# Fitting a nanobody to D,D-heptose 1,7-bisphosphate phosphatase

The surface this nanobody covers is a patchwork of loops, short helices and the edge of a strand, where hydrophobic side chains lie among glutamates and exposed backbone. It belongs to our target, D,D-heptose 1,7-bisphosphate phosphatase from Katanobacteria. All structures and binding effects here are model predictions, not experimental findings.

Target sequence: MGKKKVLFLDRDGTLIREPENGVIDKLSDFRLLPDVIESLGKLKFAGYTFVIVSNQPGLGKGRINPEGFYEVHKEMLKLFAMDKIFFDEVLFCPHNEEENCECRKPKTGLLTEYLRNNDIDMERSFVIGDRHTDIELAKNLGVKSVRVSAENDSDAYFTSNSWKEIVRYILDYQF

Starting nanobody: EVQLVESGGGLVQAGGSLRLSCVASGITVSRNIMAWYRQPPGNERDWVATIFLSKSYYADSVKGRFTVSRDNAKNTLYLQMNSLEPEDTATYYCWDWQNGIWGQGTLVTVSS

The predicted pose of the binder on its target:
């Protein structure tokens, strides 16, 4: 059996709509991006494993409603689970950039245990995210990157704001 | 099954100290974003402290008096509370951000 093919996924602006305030802690602010469930379903069928890696600097300082944040998180996971889509890990970094932690993207510290415990096919794995820090995370991990954006990013292996196009790219890449 | 169980609450005079424990099962405390909250009588829950990896954060009202820590071997989160004031009277809860789970709470009463 081969190594795991992993998609390391950002959450905000990648799976769900980017929050106006930088945090979503109310269901009324929660919305999946178009085609994301169908697209991950195709990628799961192709043998991909999913890991969410998200910088969430508001979690650690009492600003975020804990029940509301978790209700959104649970609703997101429920919607994916209805189509049998599950995540190996959902990893948040609660630190601000100025705290100089080891876990905030583009640093790789959130993934240390996952990478230690799993044999990853780096050549067939990707980071997918809507920010340049996701592209830098991919470089630091040694995997390819996809930028979720309407504007091309020459540092990314592929750029698209369409999950349907992203799926085609990833599946075609295997050959 | 994820479960959090707080203990260590009680009646203490102002200026005194208590150490609260939150024993976890079904999760690994050292890998999760863990927090303490408190609910004063008749009020909303207030954030007290958060710990993740090597960093800890405190509400201004407890900074310098309370310390959050953990014992990985016992899978237990702690809150050391020193220089207690009557305003610290509350039911204290631990919270796991990854699983969205509260404990049942432990009551702390600080008498003047």
């Amino acid at each position: 059996m081969g190594k795991k093919k992993v998609l390391f996924l950002d959450r905000d602006g990648t799976l769900i709509r980017e929050p106006e305030n930088g945090v979503i802690d109310k269901l009324s602010d929660f919305r999946l991006l178009p085609d994301v469930i169908e697209s991950l379903g195709k990628l799961k069928f192709a043998g991909y494993t999913f890991v969410i890696v998200s910088n969430q600097p508001g979690l650690g300082k009492g600003r975020i409603n804990p029940e509301g944040f978790y209700e959104v998180h649970k609703e997101m996971l429920k919607l994916f689970a209805m189509d049998k889509i599950f995540f190996d890990e959902v990893l948040f970094c609660p630190h601000n950039e100025e705290e100089n932690c080891e876990c905030r993207k583009p640093k790789t510290g959130l993934l240390t245990e996952y990478l230690r415990n799993n044999d990853i096919d780096m050549e067939r794995s990707f980071v997918i995210g809507d920010r340049h820090t996701d592209i830098e995370l991919a470089k630091n991990l040694g995997v390819k990157s996809v930028r979720v954006s309407a504007e091309n990013d020459s540092d990314a292996y592929f750029t698209s704001n369409s999950w349907k196009e992203i799926v085609r790219y990833i599946l075609d890449y295997q050959f | 099954e994820v479960q959090l169980v707080e203990s260590g609450g009680g009646l203490v005079q102002a200026g005194g100290s208590l150490r609260l424990s939150c024993v976890a099962s079904g999760i690994t405390v050292s890998r999760n974003i863990m927090a303490w909250y408190r609910q004063p009588p008749g009020n909303e829950r207030d954030w007290v402290a958060t710990i993740f990896l090597s960093k800890s954060y405190y509400a201004d009202s407890v900074k310098g008096r309370f310390t959050v820590s953990r014992d990985n071997a016992k899978n237990t989160l702690y809150l050391q509370m020193n220089s207690l004031e009557p305003e610290d009277t509350a039911t204290y809860y631990c919270w796991d951000w990854q699983n969205g789970i509260w404990g049942q709470g432990t009551l702390v009463t600080v008498s003047s």

Numbering runs sequentially along each chain and follows no antibody scheme. At the start, the binder's CDR2 loop lies against the target around Pro94 and His95, while its CDR3 and nearby framework residues cover the target helix bearing Pro66 and Tyr70. Each step edits the best design so far and is compared with it.

## Step 1: p.Thr50Gln

Binder Thr50, in CDR2, rests against target Gly60. With p.Thr50Gln, predicted affinity stays about level, so we keep the starting design.

The longer glutamine hydrogen-bonds to the backbone of target Leu59. Elsewhere, binder Arg45 loses its salt bridge to target Glu67, and binder Lys55 stops packing on target Glu99. Gain and losses may cancel.

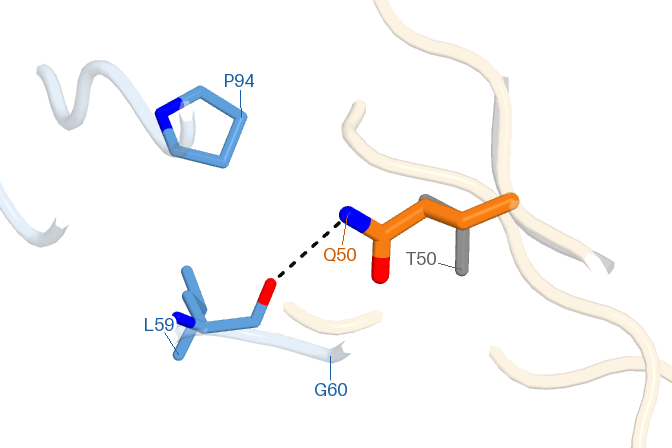
The p.Thr50Gln edit near target Leu59, Gly60 and Pro94, with the old side chain gray, the new one orange and target residues blue. The close-ups each come from a single predicted structure, whose polar contacts are dashed; the discussion ignores those that don't recur across predictions.

## Step 2: p.Phe52Leu and p.Asn99Tyr

Binder Phe52 packs against target Pro94, His95, Cys103 and Leu110, while the backbone of binder Asn99 hydrogen-bonds to target Tyr70. Together, the edits are predicted to be highly detrimental to binding, and both are dropped.

No reliable bound structure emerges. Leucine may underfill the ring's space, or tyrosine may disturb CDR3; we cannot tell which.

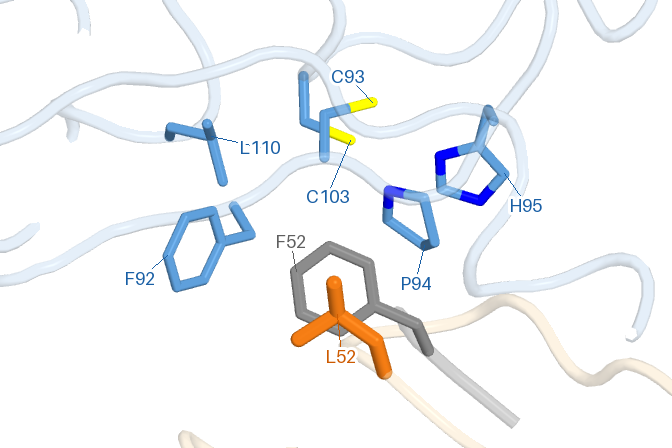
The p.Phe52Leu edit beside target Phe92, Pro94, His95, Cys103 and Leu110.

## Step 3: p.Ile33His and p.Trp95Asp

Binder Ile33, in CDR1, touches target Phe92 and Pro94, and binder Trp95 lies on target Pro66 and Tyr70. This variant gives a large predicted loss of affinity and is set aside.

Its placement on the target is uncertain. Both edits put polar groups on hydrophobic surface, and the aspartate could also be repelled by target Glu67.

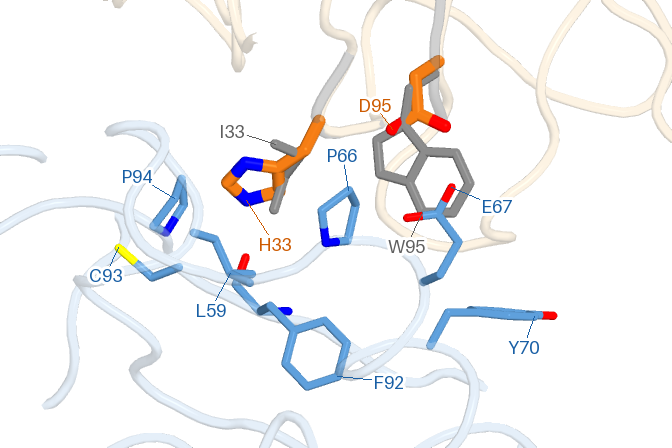
The p.Ile33His and p.Trp95Asp edits, laid onto the earlier design's pose, near target Pro66, Glu67, Tyr70, Phe92 and Pro94.

## Step 4: p.Phe52Trp and p.Lys55Arg

Binder Phe52 sits in the patch around target Pro94. Binder Lys55 runs along target His95, Glu99 and Cys101, hydrogen-bonding to the Glu99 backbone. Should these edits be adopted, the target is expected to be held more weakly, so we leave them.

Tryptophan keeps the same partners, while arginine adds a hydrogen bond to the backbone of target Asn100 but leaves His95. These contacts do not clearly explain the decline.

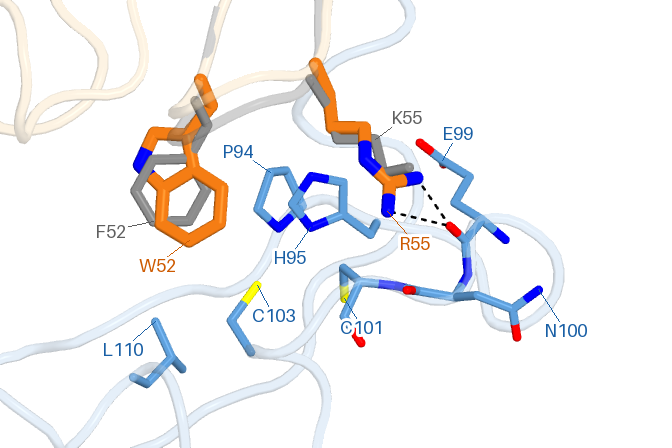
The p.Phe52Trp and p.Lys55Arg edits among target Pro94, His95, Glu99, Asn100, Cys101 and Leu110.

## Step 5: p.Lys55Tyr and p.Trp97His

Binder Lys55, with its bond to the target Glu99 backbone, changes alongside CDR3 Trp97, which covers target Leu59, Ile64, Pro66 and Phe69. In the model, the pair is a major setback for binding and is not kept.

Tyrosine bonds to the backbone of target Glu102 instead, and histidine no longer reaches target Ile64 or Phe69. Binder Arg45 also loses its salt bridge. Leaving hydrophobic surface uncovered is a plausible cost, though neither edit is isolated.

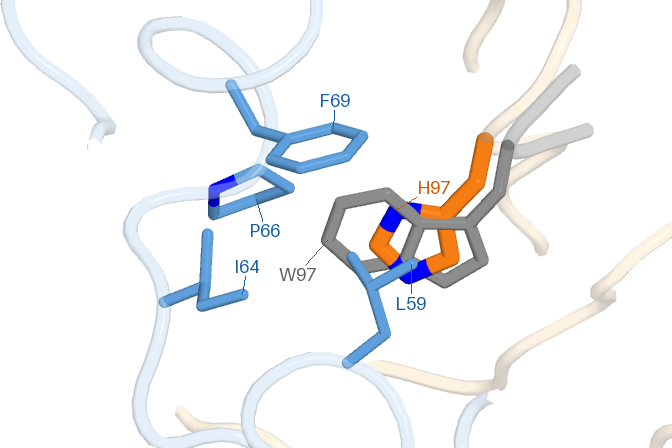
The p.Trp97His edit against target Leu59, Ile64, Pro66 and Phe69.

## Step 6: p.Leu53Arg

Binder Leu53, in CDR2, touches target Cys103. With p.Leu53Arg, predicted affinity rises, and this becomes the best design so far.

Arginine still packs on target Cys103 and adds a hydrogen bond to the backbone of target Gly109. Its long stem apparently does leucine's job while its polar tip reaches a new partner.

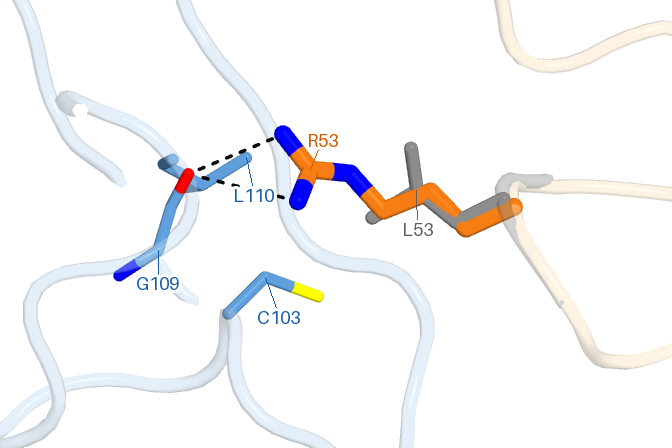
The p.Leu53Arg edit near target Cys103, Gly109 and Leu110.

## Step 7: p.Ile33Leu and p.Tyr57Phe

Binder Ile33 contacts target Phe92 and Pro94. Binder Tyr57 now packs on target Lys61, His95 and Glu99, hydrogen-bonding to the latter two. These edits are predicted to be detrimental to binding, and we discard them.

Leucine trades target Phe92 for Leu59, and phenylalanine keeps the packing but has no hydroxyl for hydrogen bonds. Either could be responsible.

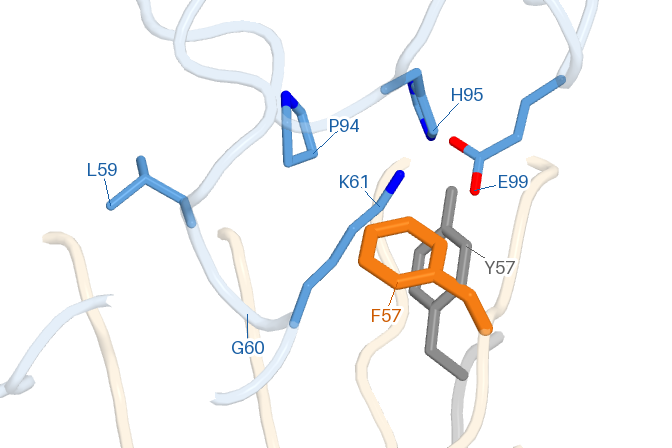
The p.Tyr57Phe edit beside target Lys61, His95 and Glu99.

## Step 8: p.Trp97Leu

Binder Trp97 currently spans target Leu59, Gly60, Ile64, Pro66 and Phe69. The leucine variant shows a large computed loss of affinity, so tryptophan stays.

Leucine reaches only target Leu59 and Phe69, and binder Trp47 loses a hydrogen bond to the target Gly60 backbone. Together with step 5, this suggests that hydrophobicity alone is insufficient here and the broad indole ring is needed.

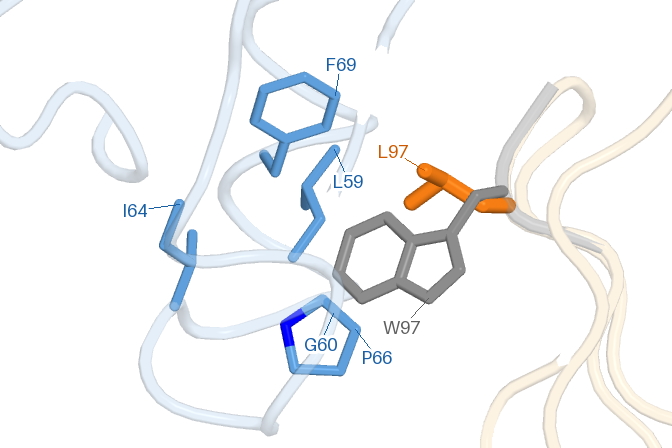
The p.Trp97Leu edit among target Leu59, Gly60, Ile64, Pro66 and Phe69.

## Step 9: p.Lys55Asn

Binder Lys55 still lies along target His95, Glu99 and Cys101. Should p.Lys55Asn be adopted, the target is expected to be held about equally tightly, and we retain lysine.

Asparagine gives up target Glu99 and Cys101 but packs on and hydrogen-bonds to His95. A positive charge seems dispensable at this position.

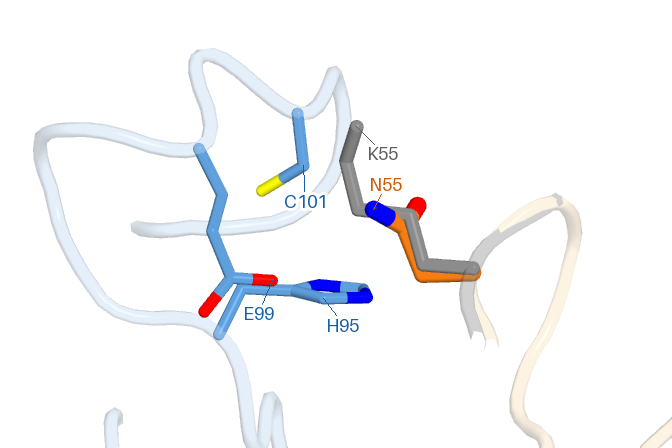
The p.Lys55Asn edit near target His95, Glu99 and Cys101.

## Step 10: p.Ile33Leu and p.Asn99Met

Binder Ile33 rests on target Phe92 and Pro94, and binder Asn99 offers its backbone to target Tyr70. Introduced together, these edits are a severe predicted setback for binding and are dropped.

Methionine preserves the backbone bond, while leucine again swaps target Phe92 for Leu59. Both variants containing this leucine fare worse, which casts suspicion on it without isolating it.

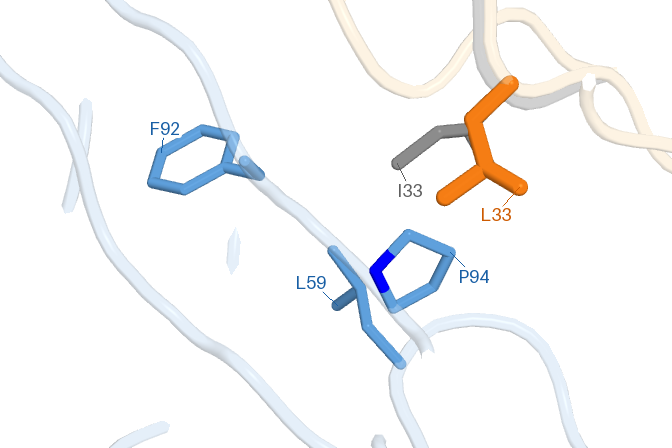
The p.Ile33Leu edit beside target Leu59, Phe92 and Pro94.

## Step 11: p.Phe52Val and p.Tyr57Arg

Binder Phe52 reaches from target Pro94 to Leu110, and binder Tyr57 bonds to target His95 and Glu99. For this variant, predicted affinity falls sharply, and neither edit is kept.

Valine touches only target Pro94. Arginine forms a salt bridge with target Glu99 and bonds to the backbone of Gly60 and Pro94, but binder Trp47 and Thr50 lose their own bonds to Gly60. The new polar contacts probably cannot repay these losses.

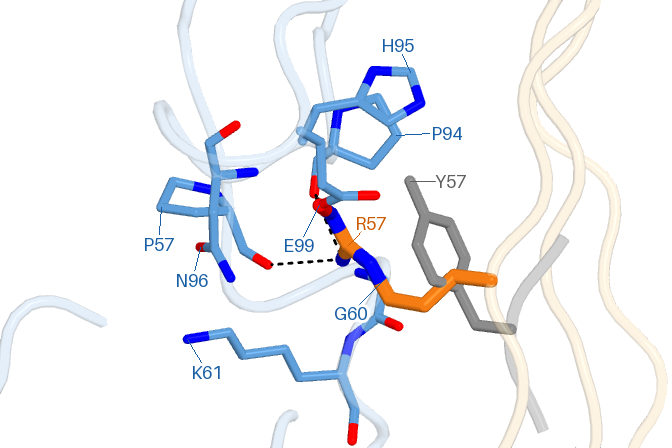
The p.Tyr57Arg edit among target Gly60, Lys61, Pro94, His95 and Glu99.

## Step 12: p.Thr50Trp

Binder Thr50 now both packs on target Gly60 and hydrogen-bonds to its backbone. Applied to this binder, p.Thr50Trp is predicted to be strongly detrimental to binding, and it is rejected.

The model cannot settle on a bound arrangement. Since the slender glutamine was tolerated, the likely trouble is a rigid, bulky ring so close to the target loop.

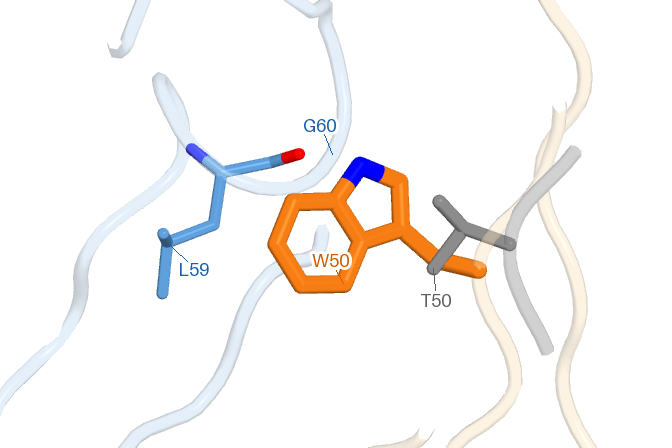
The p.Thr50Trp edit next to target Leu59 and Gly60.

## Step 13: p.Arg31Lys and p.Gly100Ala

Binder Arg31, in CDR1, forms a salt bridge with target Glu113, and binder Gly100, in CDR3, grazes target Tyr70. The variant gives a large predicted loss of affinity and goes no further.

Lysine keeps the salt bridge and alanine packs on target Tyr70. However, the hydrogen bonds from binder Asn99 to target Tyr70 and from binder Trp47 to target Gly60 disappear. Replacing the flexible glycine may reshape CDR3, though the lysine could also contribute.

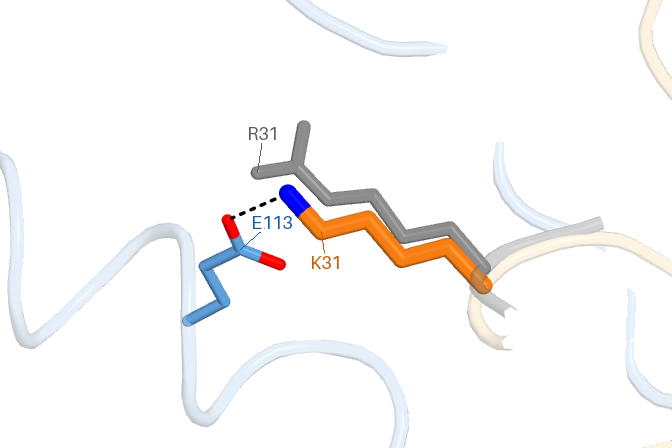
The p.Arg31Lys edit facing target Glu113.

## Step 14: p.Ser30Arg and p.Tyr57Ser

Binder Ser30 has no lasting contact with the target, while binder Tyr57 lies against target Lys61, His95 and Glu99. With both edits, the target is expected to be held more tightly, so both enter the best design so far.

Arginine forms a salt bridge with target Glu113, and serine replaces the ring's contacts with a hydrogen bond to the target Gly60 backbone. Either may supply the gain, but the tyrosine appears dispensable.

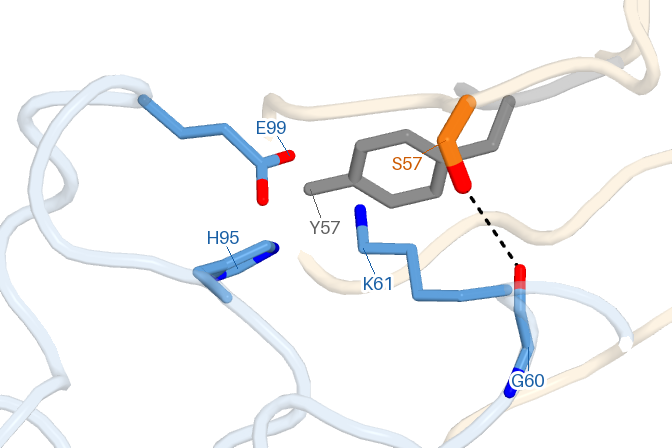
The p.Tyr57Ser edit near target Gly60, Lys61, His95 and Glu99.

## Step 15: p.Arg30Lys and p.Ser57Val

Binder Arg30 pairs with target Glu113, and binder Ser57 bonds to target Gly60. These edits are predicted to be roughly neutral for binding, so arginine and serine remain.

Lysine finds no stable partner, while valine packs on target Gly60 and Glu99. Binder Thr50 gains a bond to the target Leu59 backbone, and binder Arg53 now touches target Leu110. These additions may offset the lost salt bridge.

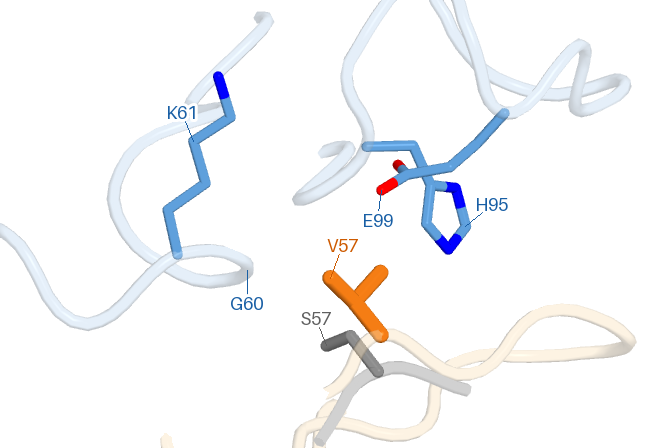
The p.Ser57Val edit beside target Gly60, Lys61, His95 and Glu99.

## Step 16: p.Val29Ile

Binder Val29, in CDR1, makes no persistent target contact. With p.Val29Ile, predicted affinity is essentially unchanged, and valine is kept.

Isoleucine does not engage the target either, so its extra carbon presumably has nothing to contribute.

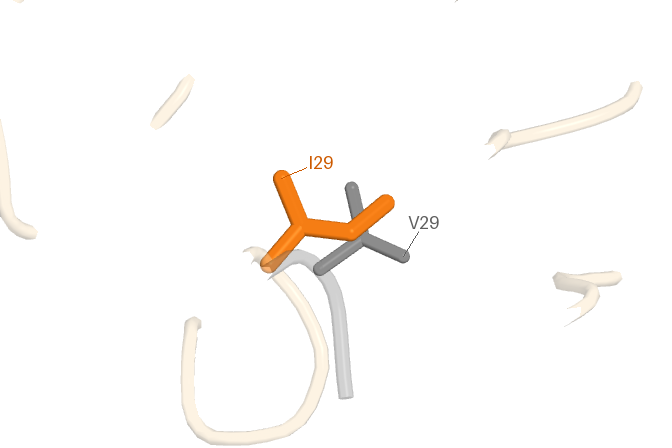
The p.Val29Ile edit, with no target residue close enough to be drawn.

## Step 17: p.Thr50Gln and p.Gln98Asn

Binder Thr50 packs on and bonds to target Gly60, while binder Gln98 only brushes target Tyr70 and His73. In this variant predicted affinity rises, and both edits are carried forward.

Glutamine again bonds to the target Leu59 backbone, asparagine lightly touches target Tyr70, and binder Trp47 loses contact with target Gly62. Since p.Thr50Gln was neutral in step 1, the gain may come from the asparagine or from the altered surroundings; the contacts do not decide it.

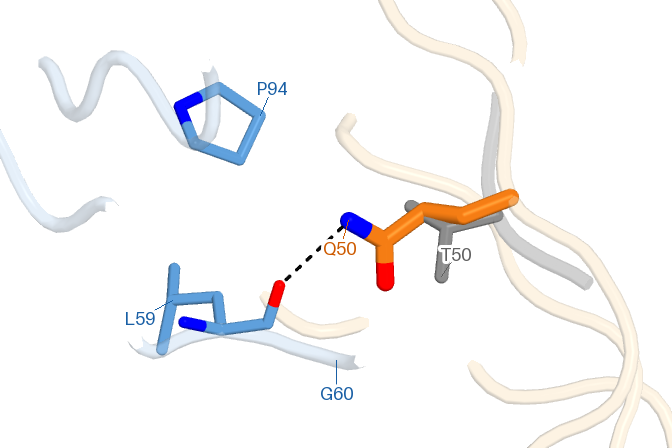
The p.Thr50Gln edit near target Leu59, Gly60 and Pro94.

## The resulting design

The best design overall carries p.Ser30Arg, p.Thr50Gln, p.Leu53Arg, p.Tyr57Ser and p.Gln98Asn. It is predicted to bind far better than the starting nanobody, and its interface is modelled with confidence.

Final nanobody: EVQLVESGGGLVQAGGSLRLSCVASGITVRRNIMAWYRQPPGNERDWVAQIFRSKSSYADSVKGRFTVSRDNAKNTLYLQMNSLEPEDTATYYCWDWNNGIWGQGTLVTVSS

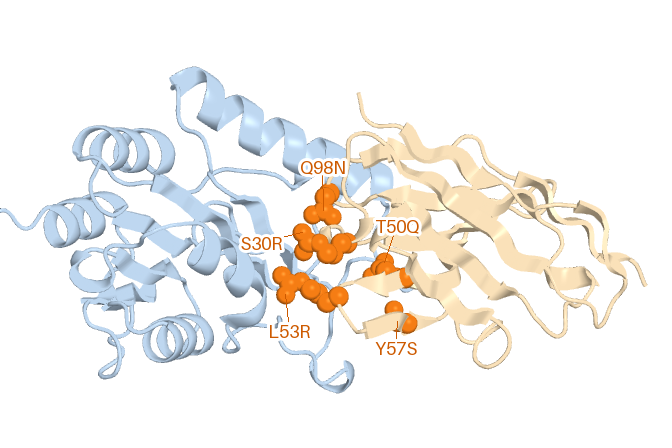
The whole final complex, with the target pale blue, the binder pale orange and side chains that differ from the start as orange spheres.

## What this target wants from a binder

The predictions favor keeping the hydrophobic core. Binder Trp97 has the clearest case, covering target Leu59, Ile64, Pro66 and Phe69. Binder Phe52, on target Pro94, His95, Cys103 and Leu110, also looks worth preserving, as do binder Ile33 and Trp95, although these were only changed in pairs. Framework residues Tyr37, Trp47 and Trp102 add packing but were never varied.

Around that core, the predictions favor polar side chains that reach target backbone, above all Arg53 toward target Gly109. The final design also uses Gln50 toward target Leu59, and Arg30 and Arg31 toward target Glu113, with Arg31 reaching Glu89 too. Binder position 55 accepts lysine or asparagine, and position 57 can be small.

They argue against shrinking the core aromatics or putting a bulky ring at binder position 50 and, less firmly, against replacing binder Asn99 or Gly100 beside target Tyr70.